Biochemist: How does a binder hold on to helices crowded with carboxylates, where arginines and hydrophobic patches are scattered among the acids? That is the problem at this site on ribosome-recycling factor from a Planctomycetota bacterium.

The target is: MPYDDIYLDASDRMDKAVQHLRDQYRTVRSSRATPGLIENVRVDYYGAPTPLKQIAGIGAPDPQLLVIKPYDPNAVEAIQKAIQASSLGLTPAVDGRIIRVVVPPLSEERRRQIAAQLRHMAEEAKVAIRNVRRDALKAAEQEKKDGILTEDEFFRLKDDVQELTDEHEASVETALKQKTDEIMEV

The starting 65-residue minibinder is: MEEILEALEDLLREFERYAERMREKYQEKRENGIEFDEFEYEDFYFKMMSFFRKFAYLLRRLRRQ

Predicted complex (target, then binder):
Amino acid sequence: MPYDDIYLDASDRMDKAVQHLRDQYRTVRSSRATPGLIENVRVDYYGAPTPLKQIAGIGAPDPQLLVIKPYDPNAVEAIQKAIQASSLGLTPAVDGRIIRVVVPPLSEERRRQIAAQLRHMAEEAKVAIRNVRRDALKAAEQEKKDGILTEDEFFRLKDDVQELTDEHEASVETALKQKTDEIMEV
Amino acid sequence: MEEILEALEDLLREFERYAERMREKYQEKRENGIEFDEFEYEDFYFKMMSFFRKFAYLLRRLRRQ
């Protein structure tokens, strides 16, 4: 079933391109305190580098405040050290069993730099999506040449793949707008 | 017709595997007192819409048969 195989493969590959972009955006510092900012910080937990999210609950009760509650009270000092040693420029403060992290606001200059980075990532995602379209259309043309797709089926598949492309590019633009708005939020 | 039905069956199996992974992830977070954040909810929504799009596509293909 080459028609549907081509379409579904293109859909999967375009989904992966958008998901990759979304994964990249999760790691980009936002103007607000979010758990994503620190959740992957590696903590020396009983001698093993361990992502913070695996050993603590992370909340953001306030736009400029992260609160970290270790599941294991013995991890408090290790978590504090790991955050302080990170390149994020954050200063953790221990408050009993919890760790409070103030996230200073980004300067306007810094927000504009990050917004430019977001646009670059979005363009790379769109290039990946268009490459998937190109590969799908090449495969569809070969199946037409081999007599497996009729001319009518080829044109319908081309239209279906174009619609898929448009939807995924729109998803890229939506992700870009959402993350840009998050960065520009003061 | 039979090939489209096979694709639907494959998609249903993929959906079931995804649902089981999400159930396991939810259970792990619950056991550790963690909630899903907004980004994780958006990822779930994106994945669900991907499945929906593929189901809608295959149903449209069946009606053309």
């Amino acid at each position: 079933m080459p028609y549907d195989d081509i379409y579904l493969d293109a859909s999967d590959r375009m989904d992966k391109a958008v998901q990759h972009l979304r994964d990249q955006y999760r790691t980009v510092r936002s103007s607000r305190a979010t758990p994503g900012l620190i959740e992957n910080v590696r903590v020396d937990y009983y001698g093993a580098p361990t992502p913070l999210k695996q050993i603590a609950g992370i909340g953001a009760p306030d736009p400029q405040l992260l609160v970290i509650k270790p599941y294991d009270p013995n991890a408090v000092e290790a978590i504090q050290k790991a955050i302080q040693a990170s390149s994020l420029g954050l200063t953790p403060a221990v408050d009993g069993r919890i760790i409070r992290v103030v996230v200073p606001p980004l300067s306007e200059e810094r927000r504009r730099q990050i917004a430019a980075q977001l646009r670059h990532m979005a363009e790379e995602a769109k290039v990946a999506i268009r490459n998937v379209r190109r590969d799908a259309l090449k495969a569809a043309e070969q199946e037409k040449k081999d007599g497996i797709l009729t001319e009518d089926e080829f044109f319908r598949l081309k239209d279906d793949v174009q619609e898929l492309t448009d939807e995924h590019e729109a998803s890229v633009e939506t992700a870009l707008k959402q993350k840009t708005d998050e960065i520009m939020e003061v | 017709m039979e090939e489209i039905l096979e694709a639907l069956e494959d998609l249903l199996r993929e959906f079931e595997r995804y649902a089981e992974r999400m159930r396991e992830k939810y259970q792990e977070k619950r056991e550790n007192g963690i909630e899903f954040d907004e980004f994780e909810y958006e990822d779930f929504y994106f994945k669900m819409m991907s499945f929906f799009r593929k189901f809608a596509y295959l149903l449209r293909r069946l009606r053309r048969q």

Structural biologist: Its second helix makes most of the contacts. Binder R53, K54 and R61 pair with target acids, while binder F46 and Y57 lay their rings against the target's first helix. Every structure and outcome here is computed, so each verdict reflects a prediction and not an assay.

Biochemist: In the model, does the first candidate, A7K with K47N, tighten or loosen the complex?

Structural biologist: It tightens the modelled complex and becomes the incumbent, the design to beat. A7 only grazes target M1, whereas K7 lies against target D4 and forms a salt bridge with D5. Position 47 goes from no stable contact to brushing target Q19. The new charge pair plausibly helps, but neither substitution is tested alone.

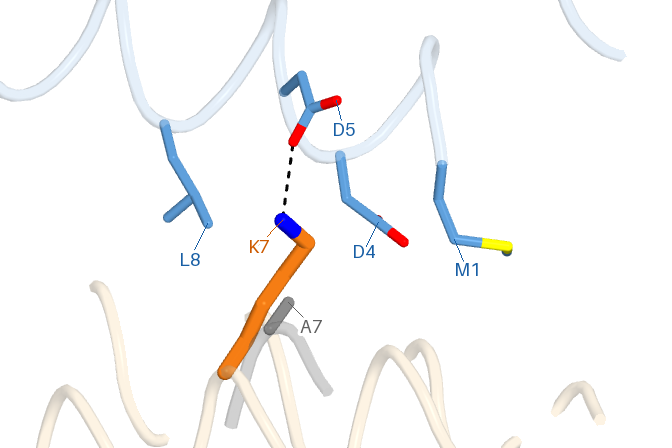
A7K, with the old side chain gray, the new one orange, and target M1, D4, D5 and L8 blue. These views use one predicted model apiece and draw its polar contacts as dashes; only those that persist from model to model count as bonds in the text.

Biochemist: Does S50D with K54L impair binding?

Structural biologist: Yes, predicted binding is severely impaired, and no reliable pose emerges. S50 hydrogen-bonds to target D15, and K54 pairs with target D12. The candidate probably sets acid against acid while removing a compensating positive charge.

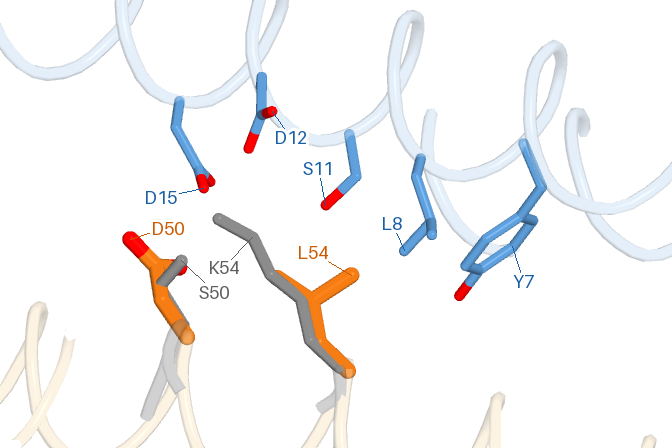
K54L and S50D laid onto the earlier pose, with target Y7, L8, S11, D12 and D15.

Biochemist: How does E42N with Y57V bind compared with the incumbent?

Structural biologist: More weakly, by prediction. Y57 touches target Y3, D4, Y7 and L8, but valine reaches only Y7, suggesting it is too small for the patch. Position 42 trades packing against target Q178 for a hydrogen bond to it.

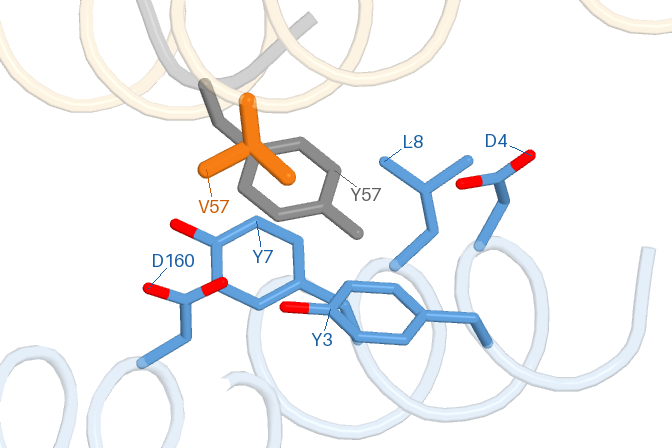
Y57V with target Y3, D4, Y7, L8 and D160.

Biochemist: Could F39E with Y57W cost the binder some grip?

Structural biologist: Yes, the predicted grip loosens. E39 makes a salt bridge with target R26, which F39 only skims, but also approaches the like-charged target E182. W57 keeps target Y3 and Y7 and exchanges D4 and L8 for D160. Either repulsion or the shifted ring could be responsible.

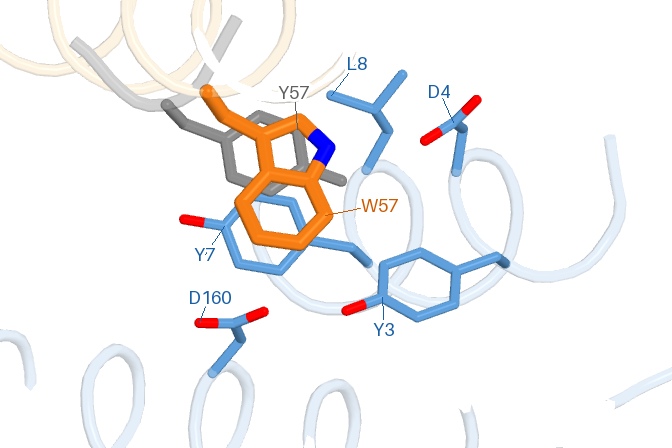
Y57W with target Y3, D4, Y7, L8 and D160.

Biochemist: Does E42L with R53V tighten or loosen the modelled complex?

Structural biologist: It loosens it greatly, leaving the binder's placement uncertain. R53 bridges target D15 and E167 and rests on L164. Valine has neither that reach nor that charge, a likely cause, although replacing E42 beside target Q178 may contribute.

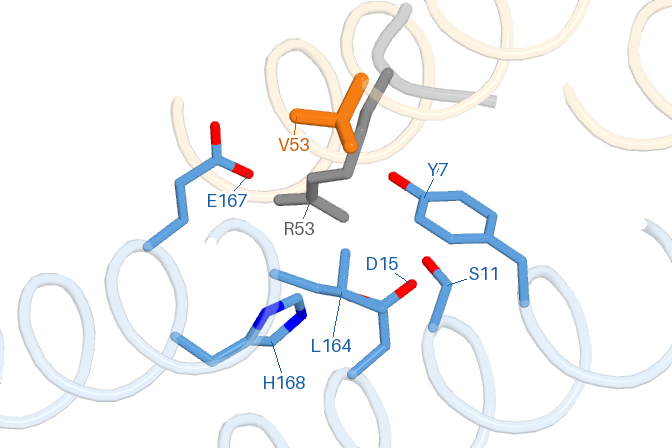
R53V with target residues including D15, L164 and E167.

Biochemist: Do E42D, N47Y and Y57S together impair binding?

Structural biologist: Yes, predicted binding falls sharply, with no dependable pose. Serine presumably cannot cover target Y3, Y7 and L8 as the ring does, but its effect is entangled with the shorter acid at 42 and the bulk added near target Q19.

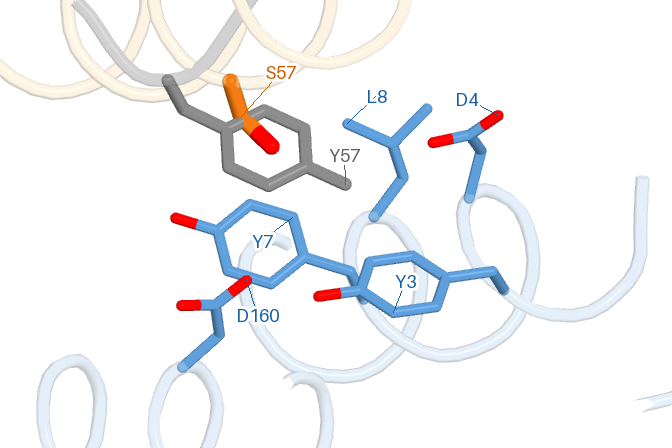
Y57S with target Y3, D4, Y7, L8 and D160.

Biochemist: Describe how I34F with Y57F binds relative to the incumbent.

Structural biologist: It is predicted to bind more tightly, and both substitutions carry forward. In the binder's loop, F34 keeps isoleucine's contacts with target strand residues G57, I58 and G59 and adds K69. F57 loses the hydrogen bond to target D4 but retains all of tyrosine's packing, so the hydroxyl appears dispensable.

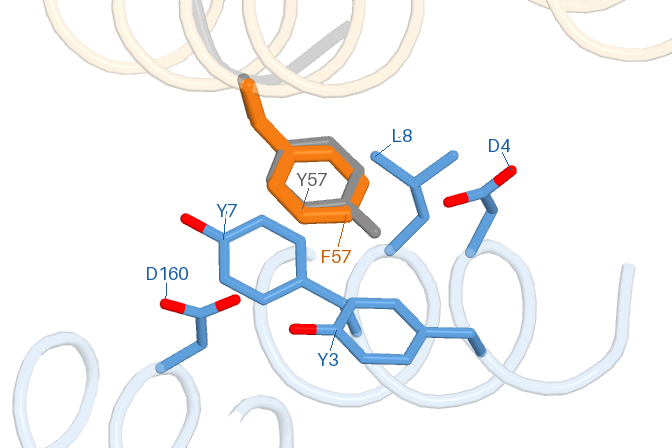
Y57F with target Y3, D4, Y7, L8 and D160.

Biochemist: Could E28R, D37S and E40L cost some grip?

Structural biologist: Yes, the computed grip slackens. E28's hydrogen bond to target Y71 disappears, as do D37's salt bridge and E40's faint contact with target R26. None of the replacements finds a lasting partner, which may explain the decline.

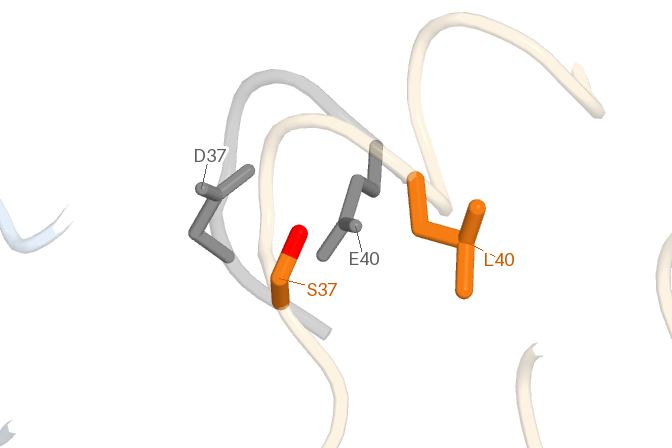
D37S and E40L, with the old binder laid onto the new pose and no target residue close enough to draw.

Biochemist: Does E40L with R60L tighten or loosen the complex?

Structural biologist: It loosens the modelled complex substantially. L60 gives up arginine's salt bridge to target D160. L40 grazes target R26 much as glutamate does, but binder D37 loses its bridge to that arginine. The loss of charge pairing at separate sites is a reasonable explanation.

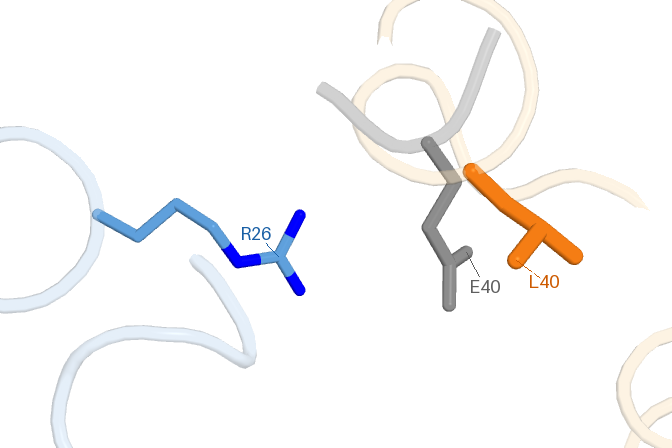
E40L with target R26.

Biochemist: Do F34L, S50D and F57Q impair binding?

Structural biologist: Yes, heavily in the prediction, which settles on no trustworthy arrangement. The rings facing the target's strand and its Y3 patch are gone, and aspartate again replaces the serine bonded to target D15. Both S50D candidates fare badly, though neither isolates it.

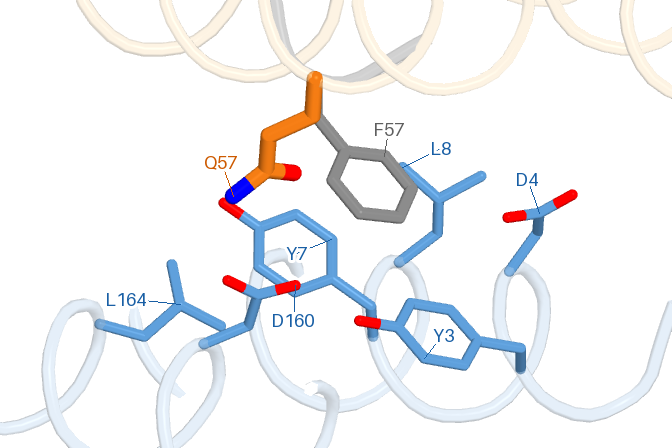
F57Q laid onto the earlier pose, with target residues including Y3, D4, Y7 and L8.

Biochemist: How does the candidate with N32H, F57E and R61E compare?

Structural biologist: It is expected to bind far more weakly, and its pose is unresolved. F57 and R61 both contact target D4, the arginine through a salt bridge, so glutamates there would probably be repelled. The effect of changing N32, which rests on target Y71, is unclear.

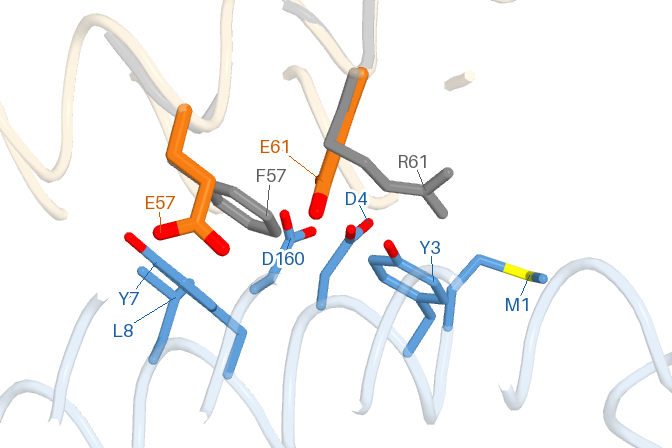
F57E and R61E laid onto the earlier pose, with target residues including Y3, D4, Y7 and D160.

Biochemist: Could F46A with R64N weaken the grip?

Structural biologist: No, the predicted grip is about the same, and the incumbent stays. A46 loses packing against target D15 and V18, while N64 removes a positive charge near target R156. Both might matter little, or a loss and a gain might cancel.

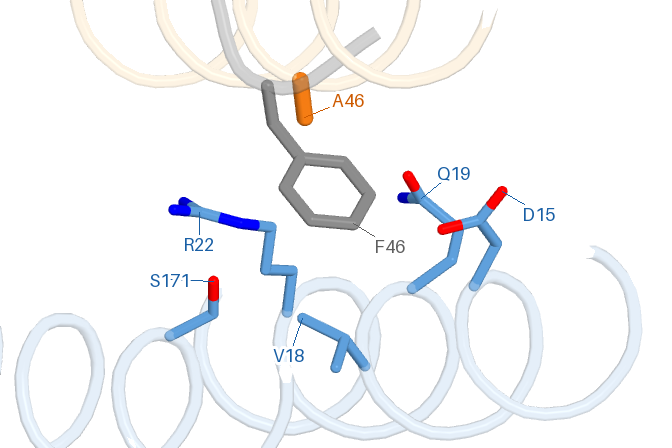
F46A with target D15, V18, Q19, R22 and S171.

Biochemist: Do E38W, E42N and L58M tighten or loosen the complex?

Structural biologist: They loosen the modelled complex markedly. Position 38 shifts from target R32 to Q178, position 42 stays near target R22 and Q178, and position 58 adds target D4 to L8. All these contacts are marginal and do not explain so large a drop.

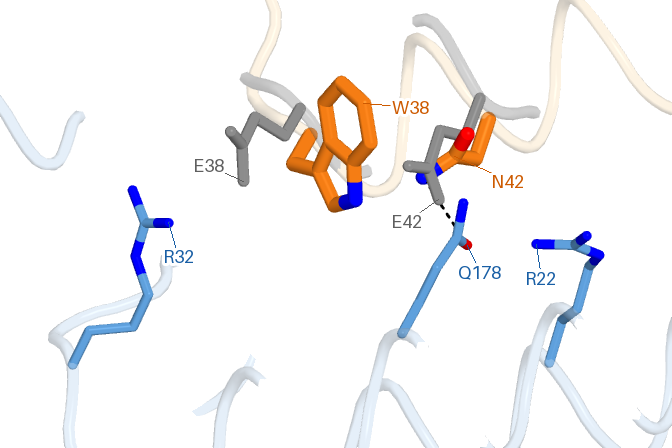
E42N and E38W with target R22, R32 and Q178.

Biochemist: Do I4R, F57R and R61Y impair binding?

Structural biologist: Yes, predicted binding is much poorer, despite new salt bridges from R4 to target D4 and from R57 to target D160 and E163. Position 57 loses its packing on target Y3, D4 and L8, and Y61 hydrogen-bonds to target Y3 but surrenders the bridge to D4. New charge pairs apparently cannot replace the original arrangement.

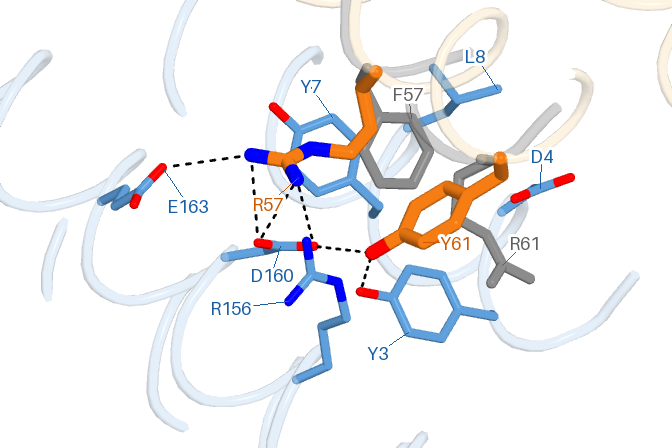
F57R and R61Y with target residues including Y3, D4, Y7, D160 and E163.

Biochemist: Describe binding with E28D, N32Q and F57D.

Structural biologist: It is predicted to be far weaker than the incumbent's, without a credible pose. D57 would put a small acid near target D4 in place of a ring. E28 and N32 both contact target Y71, so changing their lengths may also hurt.

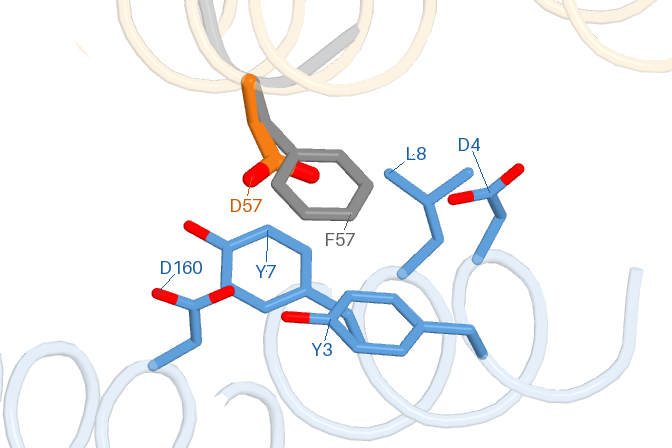
F57D laid onto the earlier pose, with target Y3, D4, Y7, L8 and D160.

Biochemist: Could E28T with L58F cost some grip?

Structural biologist: Yes, the modelled grip loosens. T28 loses the hydrogen bond to target Y71. F58 presses against target D4 and L8, where leucine hardly reaches, but binder F57 loses L8. The neighbouring rings may compete for one surface.

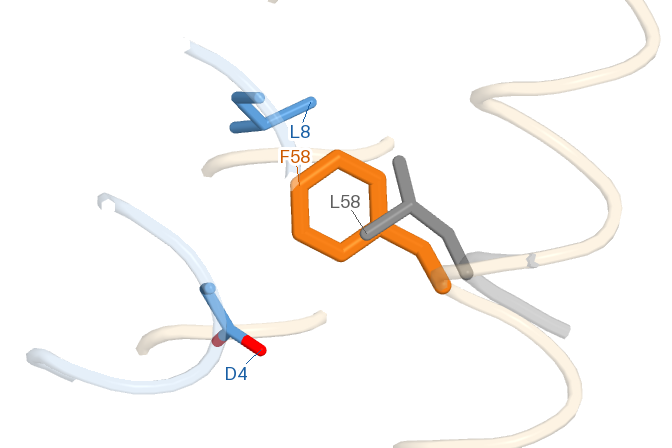
L58F with target D4 and L8.

Biochemist: Do F39W, E42G and R64E tighten or loosen the complex?

Structural biologist: They tighten the modelled complex, giving a new incumbent. W39 keeps phenylalanine's contacts with target R22 and Y25, leaves R26, reaches Q178 and K179, and hydrogen-bonds to E182, as an indole can and a phenyl cannot. E64 turns a like-charge encounter with target R156 into a salt bridge. Position 42 remains peripheral, though glycine might make room for the indole. The credit cannot be divided among them.

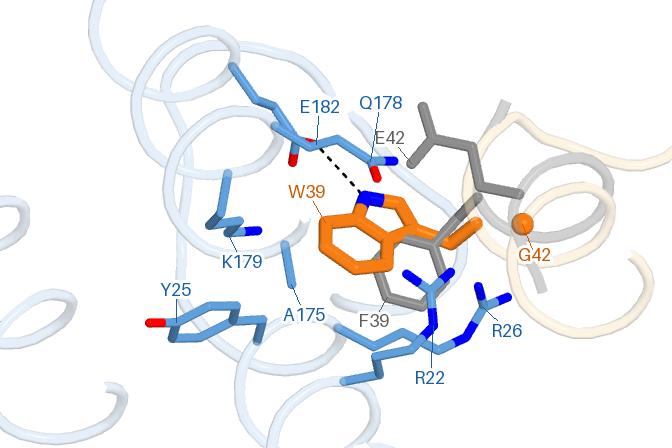
F39W and E42G with target residues including R22, Y25, Q178, K179 and E182.

Biochemist: Does L8I with E28R impair binding?

Structural biologist: No, predicted binding is essentially intact, and the incumbent is kept. Neither side chain at binder position 8 engages the target steadily. R28 loses the hydrogen bond to target Y71 but still lies against it, suggesting that this bond is optional here.

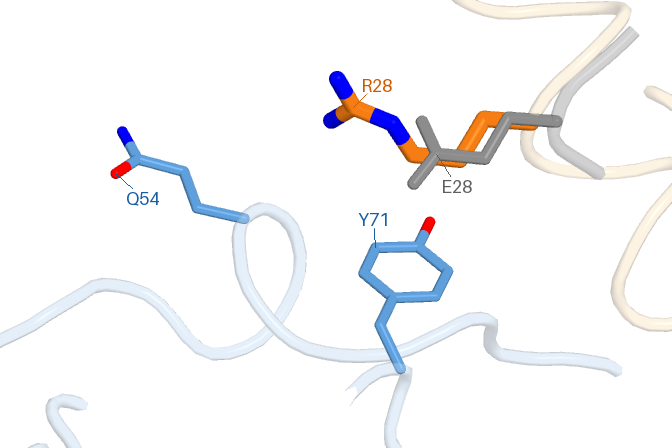
E28R with target Q54 and Y71.

Biochemist: Which design is best overall?

Structural biologist: The one carrying A7K, I34F, F39W, E42G, K47N, Y57F and R64E. Its predicted binding is far better than the start's, and its interface is modelled with confidence.

Its sequence is: MEEILEKLEDLLREFERYAERMREKYQEKRENGFEFDEWEYGDFYFNMMSFFRKFAFLLRRLREQ

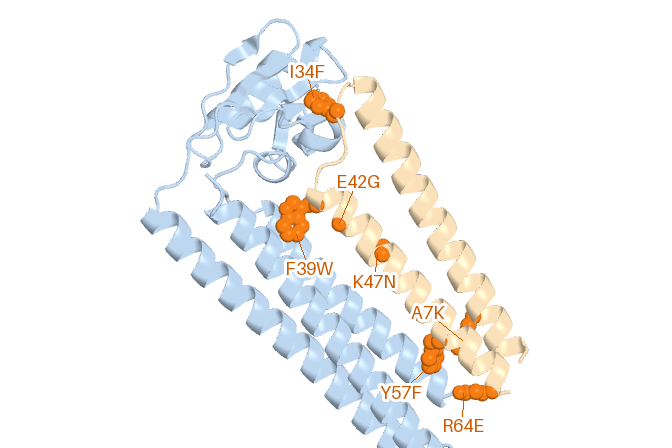
The final complex, with the target pale blue, the binder pale orange and side chains that differ from the start as orange spheres.

Biochemist: What does this target want from a binder?

Structural biologist: The predictions favor aromatic anchors surrounded by locally matched charges, though each position's role is inferred from grouped substitutions. The anchors are binder F57 on target Y3, Y7 and L8, binder F34 on the target's strands, and binder W39 between target Y25 and K179. Positive side chains at binder positions 7, 53, 54, 60 and 61 meet the target's acids, and a small neutral hydroxyl at 50 suits target D15. Acids at binder positions 37, 38, 40, 43 and 64 meet its arginines.

The predictions argue against an acid at binder position 50, against stripping the charges from 53, 54, 60 or 61, and possibly against extra bulk at 58. At 57 they favor phenylalanine or tyrosine: every candidate with another residue there, even tryptophan, fares worse.